# Substitutions in a minibinder against a bacterial SnoaL-like domain-containing protein

Target sequence: MQVPVPGYPSNTGVMMSNPTSAADLLKRSLDTFLAKDMRGWADLCAEDVVAEFPFAPEGSPSRFEGREALYEYLRGYPDLIDVKEIPTLKIYPTDDENTAIAEWSVTGSVLTNGNPYNMRYATFVTFRDGQIINYREYWNPQVFLNALSGQSF

Starting minibinder: GEEREELERQLQTAKALFLYSEQNYKFAQRQYKKNPGDPKKREEYAQMTKDQKEKKAQFKREIEELERQLQ

Structure prediction before any mutation:
């Protein structure tokens, strides 16, 4: 029996304060993201979290200090992009038990124009006491801008 | 025809870019207001506000021109 290649499995648990590893916490963050629960995603973060998107388009926000600043920005994402599936996810543990790296992807569409949206990510996450304290995520800004514009730059 | 369909596609694109710029603009303004005692952060967010305001205006003009062409 072959296992289908489904979207990323949902975490159905309600206990956000019970992580067992950096990889488990990373999976939980992707579950909230896929559910479009940006408040729930932010609540996985420590109050003093630092998030960085080093390849964000020029002039756009690329560094967020504090959970509430991060939430305030992320709450608008589902109004732009309807993420439907996370078709790929590979999580790499590191020598630091509190740090994990993920390669993952999304498929979906841009809400305003219907264009397909397909993005690949590399994400570095560090945890402290069951909360995200550092979140650094690389993605191709040209793919994002092309999806919004429908043009290749 | 094909020309009208192309203009409608361009209009939807400009609207998407306007929305993205508007969200960035609102974020920058809020962060400026929330950091009254931090001159470095206020300068950073003021610059971002200016940049995103210019992008919003650019896409707004594109929307208006395209809407004019579609009438």
């Amino acid at each position: 029996m072959q296992v289908p290649v489904p979207g990323y499995p949902s975490n159905t648990g309600v206990m956000m304060s019970n992580p067992t590893s950096a990889a488990d916490l990373l999976k939980r963050s992707l579950d909230t993201f896929l559910a479009k629960d940006m408040r729930g995603w932010a609540d996985l973060c420590a109050e003093d979290v630092v998030a960085e998107f080093p390849f964000a388009p020029e002039g756009s926000p690329s560094r967020f200090e504090g959970r509430e600043a991060l939430y305030e920005y992320l709450r608008g994402y589902p109004d732009l992009i309807d993420v439907k599936e996370i078709p790929t996810l590979k999580i790499y543990p590191t020598d630091d038990e509190n740090t994990a790296i993920a390669e993952w992807s999304v498929t979906g569409s841009v809400l305003t124009n219907g264009n397909p949206y397909n993005m690949r990510y590399a994400t570095f996450v560090t945890f402290r006491d069951g909360q995200i304290i550092n979140y650094r995520e690389y993605w191709n800004p040209q793919v994002f801008l092309n999806a919004l514009s429908g043009q290749s730059f | 025809g094909e020309e009208r369909e192309e203009l409608e596609r361009q209009l939807q694109t400009a609207k998407a870019l306007f929305l993205y710029s508007e969200q960035n603009y609102k974020f920058a303004q809020r962060q400026y207001k929330k950091n009254p005692g931090d001159p470095k952060k206020r300068e950073e967010y003021a610059q971002m506000t200016k940049d995103q305001k210019e992008k919003k205006a650019q896409f707004k003009r594109e929307i208006e021109e395209l809407e004019r062409q579609l009438q």

All structures and binding effects here were computed rather than measured, and may be mistaken.

## Trial 1: Q23Y/Q31M/E54A

Q23Y/Q31M/E54A was predicted to stabilize the complex greatly and became the running best. In the binder's first helix, Q23 had hydrogen-bonded to the backbone of target G76. Tyrosine bonded instead to the backbones of target Y73 and Y77 and lay against both, suggesting that a ring with a polar tip suited this helical surface. M31 settled against target A69 and E72, where glutamine had only grazed A69. Position 54, in the second helix, stayed off the interface. The binder also shifted, and no single substitution could be credited.

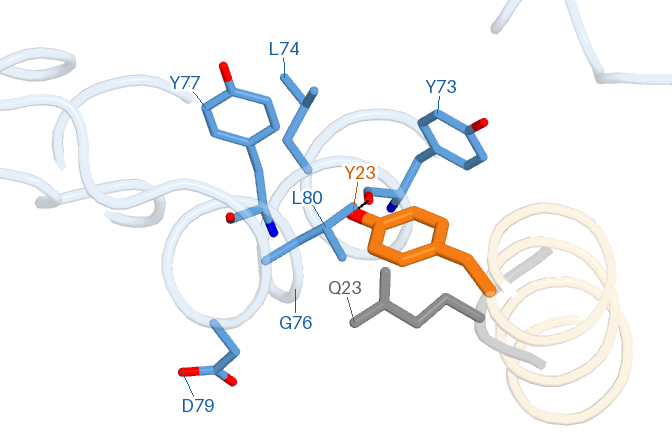
Q23Y near target Y73, G76, Y77 and L80, with the old side chain gray, the new one orange and target residues blue. Dashes in these pictures mark polar contacts in a single prediction; the description keeps to bonds found in a majority of the models.

## Trial 2: Q12T/Y23R

Q12T/Y23R gave a poorer predicted binder and was discarded. T12 kept glutamine's contact with target S149 and added Q151. R23 bonded to the backbone of target G76 but gave up tyrosine's hydrogen bonds and packing with Y73 and Y77. A flexible, charged side chain probably covered this surface less well than a ring.

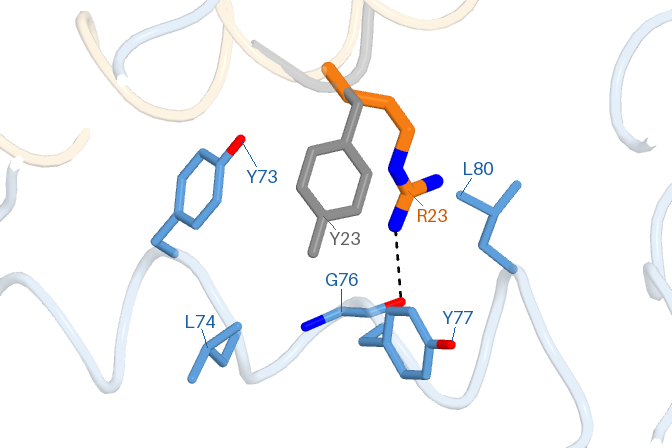
Y23R near target Y73, G76, Y77 and L80.

## Trial 3: Q12G/A14L

Predicted affinity increased with Q12G/A14L, and both substitutions were carried forward. Both lay in the first helix. Glycine only brushed target S149, against which glutamine had rested, and neither residue at position 14 made lasting contact with the target. The contacts did not explain the gain.

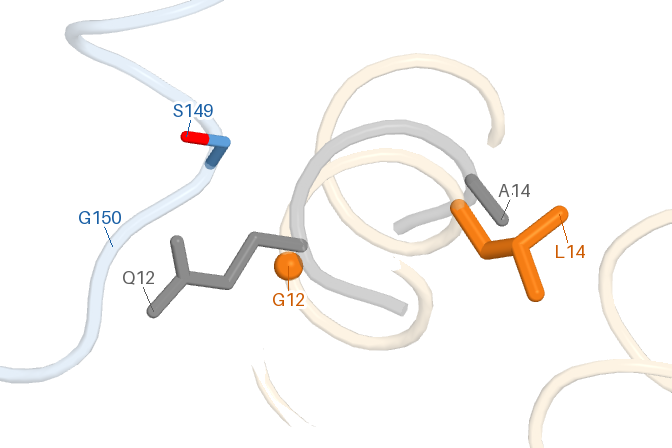
Q12G and A14L with target S149 and G150.

## Trial 4: F27D/K34P/Y45L

F27D/K34P/Y45L was predicted to destabilize the complex severely and was dropped. The binder could no longer be placed reliably. F27 had nestled among target P61, F64, E72 and Y73, K34 had formed a salt bridge with E72, and Y45 had skimmed A69. Aspartate may have been unwelcome in a largely nonpolar site beside an acidic residue, and proline may have distorted the end of the first helix.

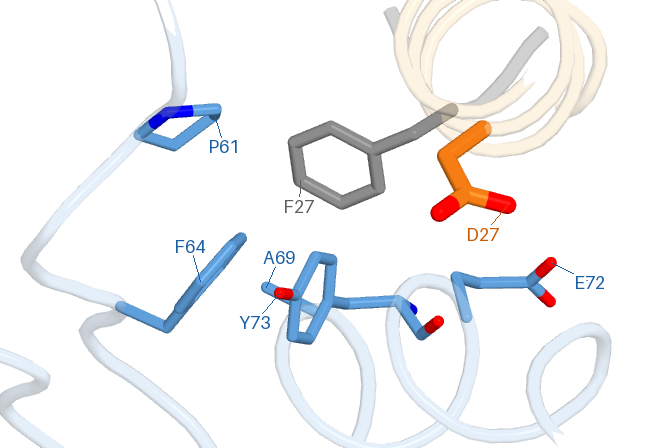
F27D near target P61, F64, E72 and Y73.

## Trial 5: L17P/R30K/Q52K

L17P/R30K/Q52K made a far poorer predicted binder and was rejected. Again, no trustworthy placement emerged. L17 had touched target L145, R30 had formed a salt bridge and a backbone hydrogen bond with target E72, and Q52 had bonded to the backbone of target G59. Lysine preserved the charge at position 30, whereas proline, lacking a backbone NH, could have broken the first helix midway.

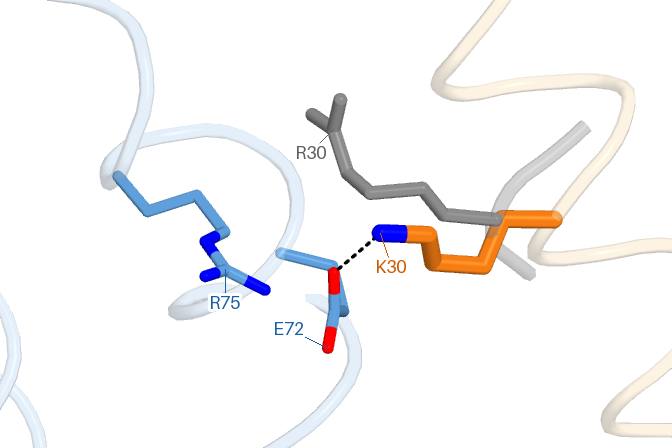
R30K near target E72 and R75.

## Trial 6: Y20V/K34G

Y20V/K34G increased predicted affinity and produced the new running best. Y20 had lain against target P57, S60 and F144 and hydrogen-bonded to Y73, while valine made only glancing contacts with S60, F144, L145 and L148. Glycine removed the salt bridge from position 34 to target E72. Lost contacts could not readily explain a gain, but a smaller residue at position 20 may have let the helix seat more comfortably.

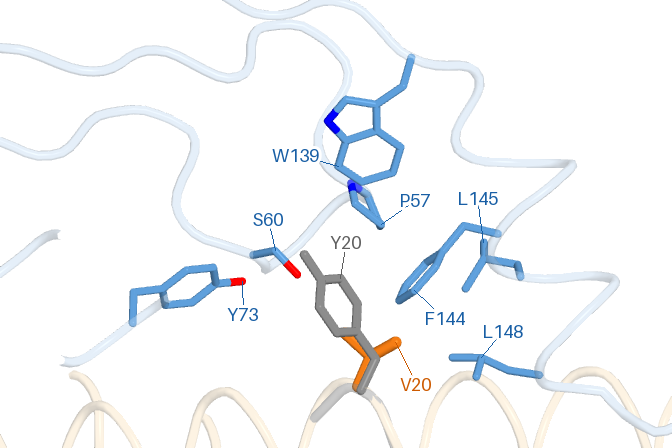
Y20V near target P57, S60, Y73, F144, L145 and L148.

## Trial 7: V20F/A46K

With V20F/A46K, predicted affinity decreased, and the running best stood. Phenylalanine pressed against target P57, S60, L80 and F144, a fuller engagement than valine's. Position 46, in the second helix, stayed clear of the target. Binder R30 stopped packing against target E72, perhaps because the added bulk altered how the first helix lay.

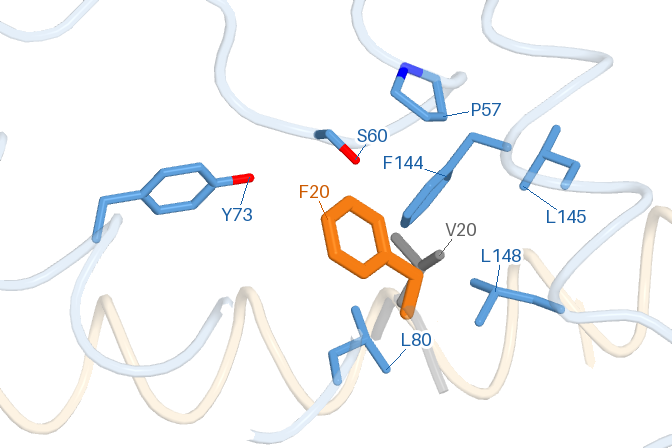
V20F near target P57, S60, L80 and F144.

## Trial 8: E8Q/F27Y

E8Q/F27Y left predicted affinity essentially unchanged and was not adopted. Q8 formed a backbone hydrogen bond with target Q151, a loop residue that glutamate had scarcely reached. Y27 kept phenylalanine's contacts with target P61, F64, E72 and Y73, so the site appeared to tolerate an added hydroxyl.

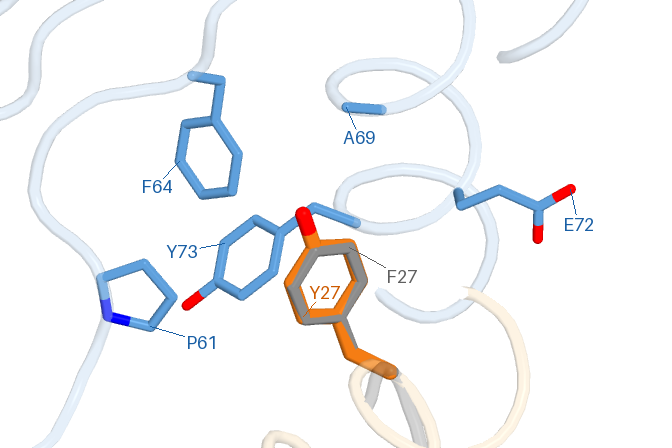
F27Y near target P61, F64, E72 and Y73.

## Trial 9: V20F/E22D/F27Y

V20F/E22D/F27Y was predicted to destabilize the complex and was set aside. F20 leaned on target P57, S60 and F144, while the ring at position 27 lost target P61. Neither acidic residue at position 22 engaged the target. The larger side chain at position 20 was again a suspect, although aspartate is also a poorer helix former than glutamate.

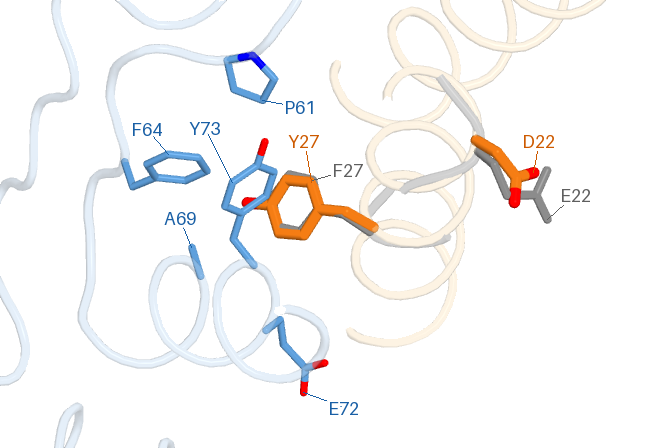
F27Y and E22D with target P61, F64, E72 and Y73.

## Trial 10: V20F/F27Y

The pair V20F/F27Y was also a poorer predicted binder than the running best. F20 contacted target P57, S60, L80 and F144, and Y27 traded target P61 for a hydrogen bond to the A69 backbone. Binder R30 lost its packing against target E72 and R75. Since F27Y had been tolerated alongside E8Q, V20F was the likelier cause.

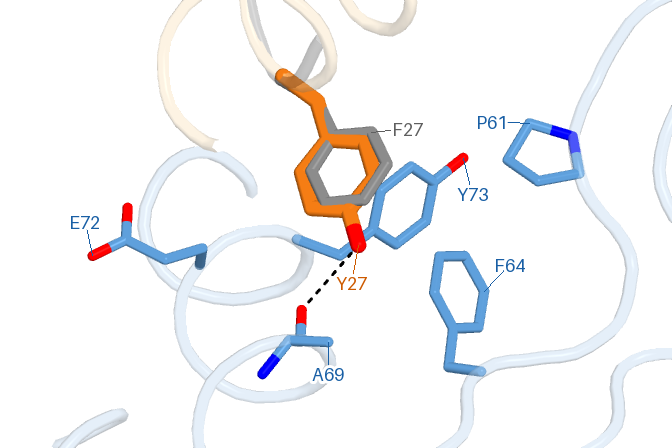
F27Y near target P61, F64, A69, E72 and Y73.

## Trial 11: A16W/F27W

Predicted affinity fell sharply with A16W/F27W, and neither substitution was kept. A16 had fitted against L145, L148 and S149 in a target helix. Tryptophan left S149 and extended to P57, P141 and F144. W27 retained phenylalanine's partners, but binder L19, R30 and M48 lost their packing against target T112, E72 and P61, respectively. One or both bulky rings may have pushed neighbouring residues away from the target.

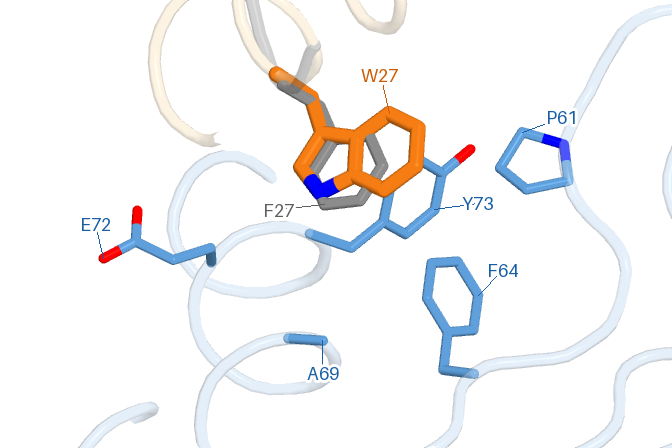
F27W near target P61, F64, E72 and Y73.

## Trial 12: V20F/F27Y/G34L

V20F/F27Y/G34L decreased predicted affinity, leaving the running best in place. F20 and Y27 made the same contacts as in trial 10, and leucine reached target E72, which glycine had not. Meanwhile, binder Y23 stopped packing against target Y77. The added contact at the end of the helix apparently could not offset the cost of the other substitutions.

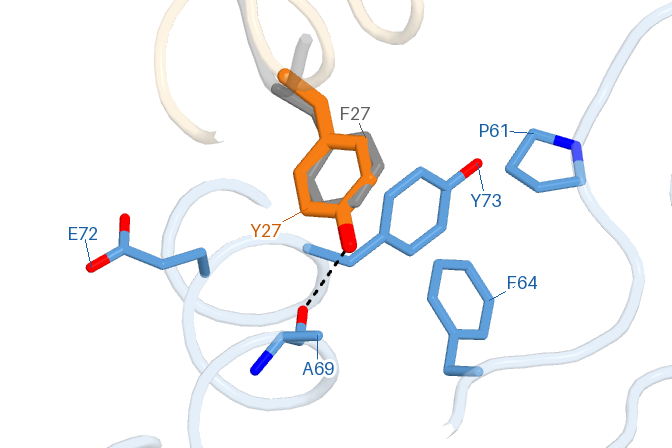
F27Y near target F64, A69, E72 and Y73.

## Trial 13: E8I/Y23F/R30V

E8I/Y23F/R30V was predicted to destabilize the complex strongly and was discarded. Position 8 remained at the fringe, near target Q151. Without a hydroxyl, F23 lost the hydrogen bonds to the backbones of target Y73 and Y77, and it also drew away from Y77. V30 still touched target E72 but could supply neither arginine's salt bridge nor its hydrogen bond. These polar losses probably mattered, though their shares could not be separated.

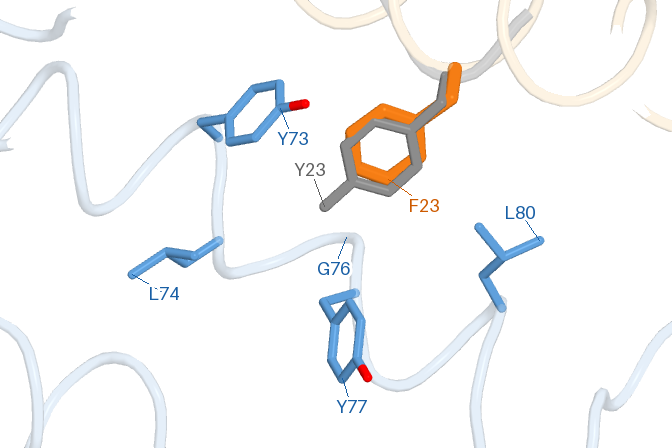
Y23F near target Y73, G76 and Y77.

## Trial 14: L14A/V20Y/Y23F

L14A/V20Y/Y23F yielded a poorer predicted binder and was not retained. Position 14 remained off the interface. Y20 regained target P57, S60 and F144 and its hydrogen bond to Y73. F23 covered target Y73, G76, Y77 and L80 but made no hydrogen bonds. Either the missing hydroxyl or the reversal of earlier substitutions could have been responsible.

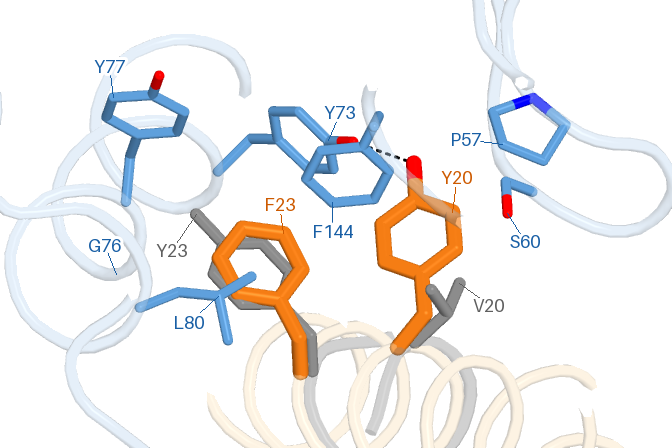
Y23F and V20Y near target P57, S60, Y73, Y77, L80 and F144.

## Trial 15: Y23F/N24K

Y23F/N24K caused a large decrease in predicted affinity and was rejected. F23 again lacked tyrosine's hydrogen bonds and lost target Y77. N24 had bridged target S60 and Y73 with hydrogen bonds, whereas the longer lysine bonded to the backbone of target G59, and binder Q52 lost its own bond there. Lysine may thus have disturbed a polar network suited to a short amide.

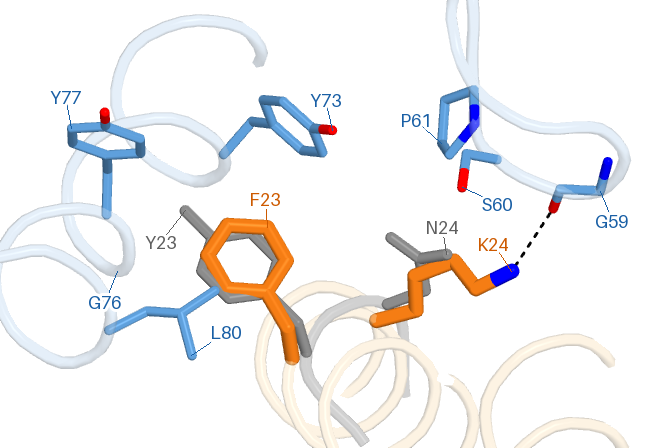
Y23F and N24K near target G59, S60, Y73 and Y77.

## Trial 16: G34K/P39K

G34K/P39K was about as good a predicted binder as the running best, which was retained. K34 restored the salt bridge to target E72, while position 39, in the second helix, made no lasting contact. The salt bridge seemed to add little, perhaps because binder R30 already paired with E72. This also pointed to Y20V as the likelier source of the gain in trial 6.

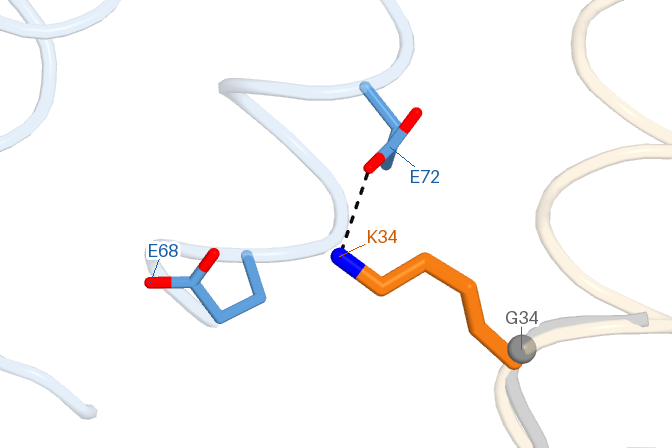
G34K near target E68 and E72.

## Trial 17: G12A/V20F

G12A/V20F was predicted to destabilize the complex and was dropped. Alanine, like glycine, only brushed target S149. F20 again met target P57, S60, L80 and F144, while binder L19 and R30 lost their packing against target T112 and E72. The recurrence of this outcome with different accompanying substitutions implicated the ring at position 20.

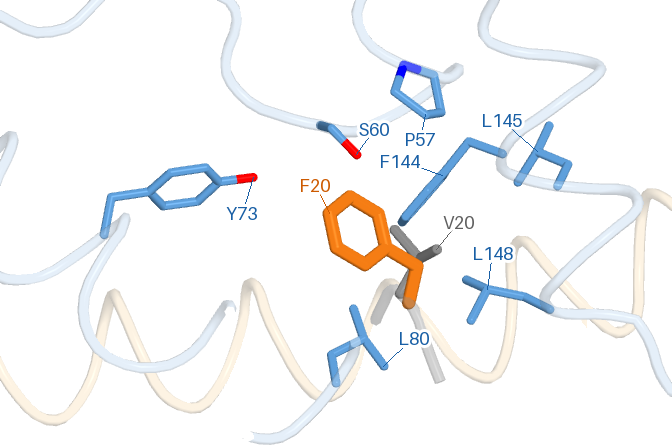
V20F near target P57, S60, L80 and F144.

## Trial 18: E8P/L19F

Predicted affinity decreased with E8P/L19F, so neither was carried forward. L19 had rested against target T112 and L148, but phenylalanine contacted L80 instead, and binder Y23 and R30 lost some packing. P8 lost the faint contact with target Q151. The ring may have fitted poorly, or proline may have disturbed the first helix.

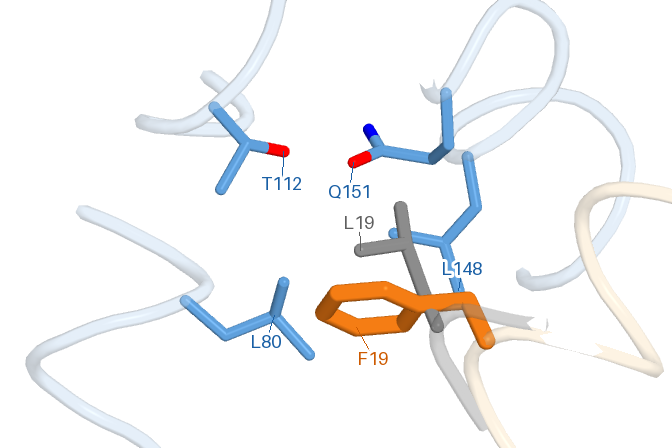
L19F near target L80, T112 and L148.

## Trial 19: E8V/R9T/L19M

E8V/R9T/L19M had little effect on predicted affinity, and the running best stayed. Positions 8 and 9 gave up marginal contacts with target Q151. Methionine preserved leucine's contacts with target T112 and L148, suggesting that a flexible nonpolar chain of similar size served equally well.

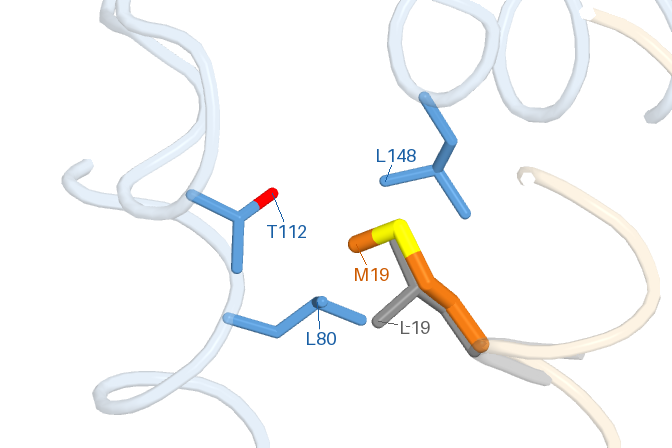
L19M near target L80, T112 and L148.

## The resulting design

The best design overall came from trial 6. It carried Q12G/A14L/Y20V/Q23Y/Q31M/K34G/E54A and was a far better predicted binder than the starting design, with a confidently modelled interface.

Final sequence: GEEREELERQLGTLKALFLVSEYNYKFAQRMYKGNPGDPKKREEYAQMTKDQKAKKAQFKREIEELERQLQ

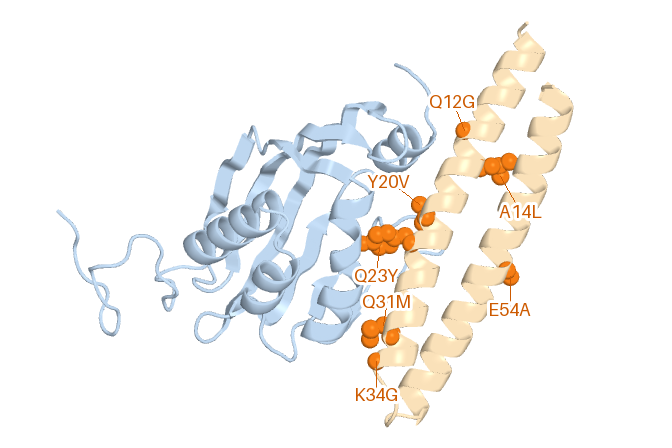
The whole final complex, with the target pale blue, the binder pale orange and side chains that differ from the start as orange spheres.

## What this target wants from a binder

The predictions favored an interface carried by the binder's first helix, although no substitution was tested alone. At its centre, they favored tyrosine at position 23 to bond with the backbones of target Y73 and Y77, asparagine at 24 to link target S60 and Y73, and phenylalanine or tyrosine at 27 against target P61, F64 and Y73. Arginine at 30 paired with target E72, and methionine at 31 covered target A69 and E72. From the second helix, M48 and Q52 held the target loop at P61 and G59.

Near target F144 to S149, the predictions favored modest nonpolar side chains: alanine at binder position 16, leucine or methionine at 19, and valine at 20. Positions 8, 9 and 34 appeared more forgiving. They disfavored designs with aromatic rings at 16, 19 or 20, tryptophan or aspartate at 27, prolines in the first helix, or loss of the native polar contacts of binder Y23, N24 and R30. Additional contacts did not by themselves raise predicted affinity.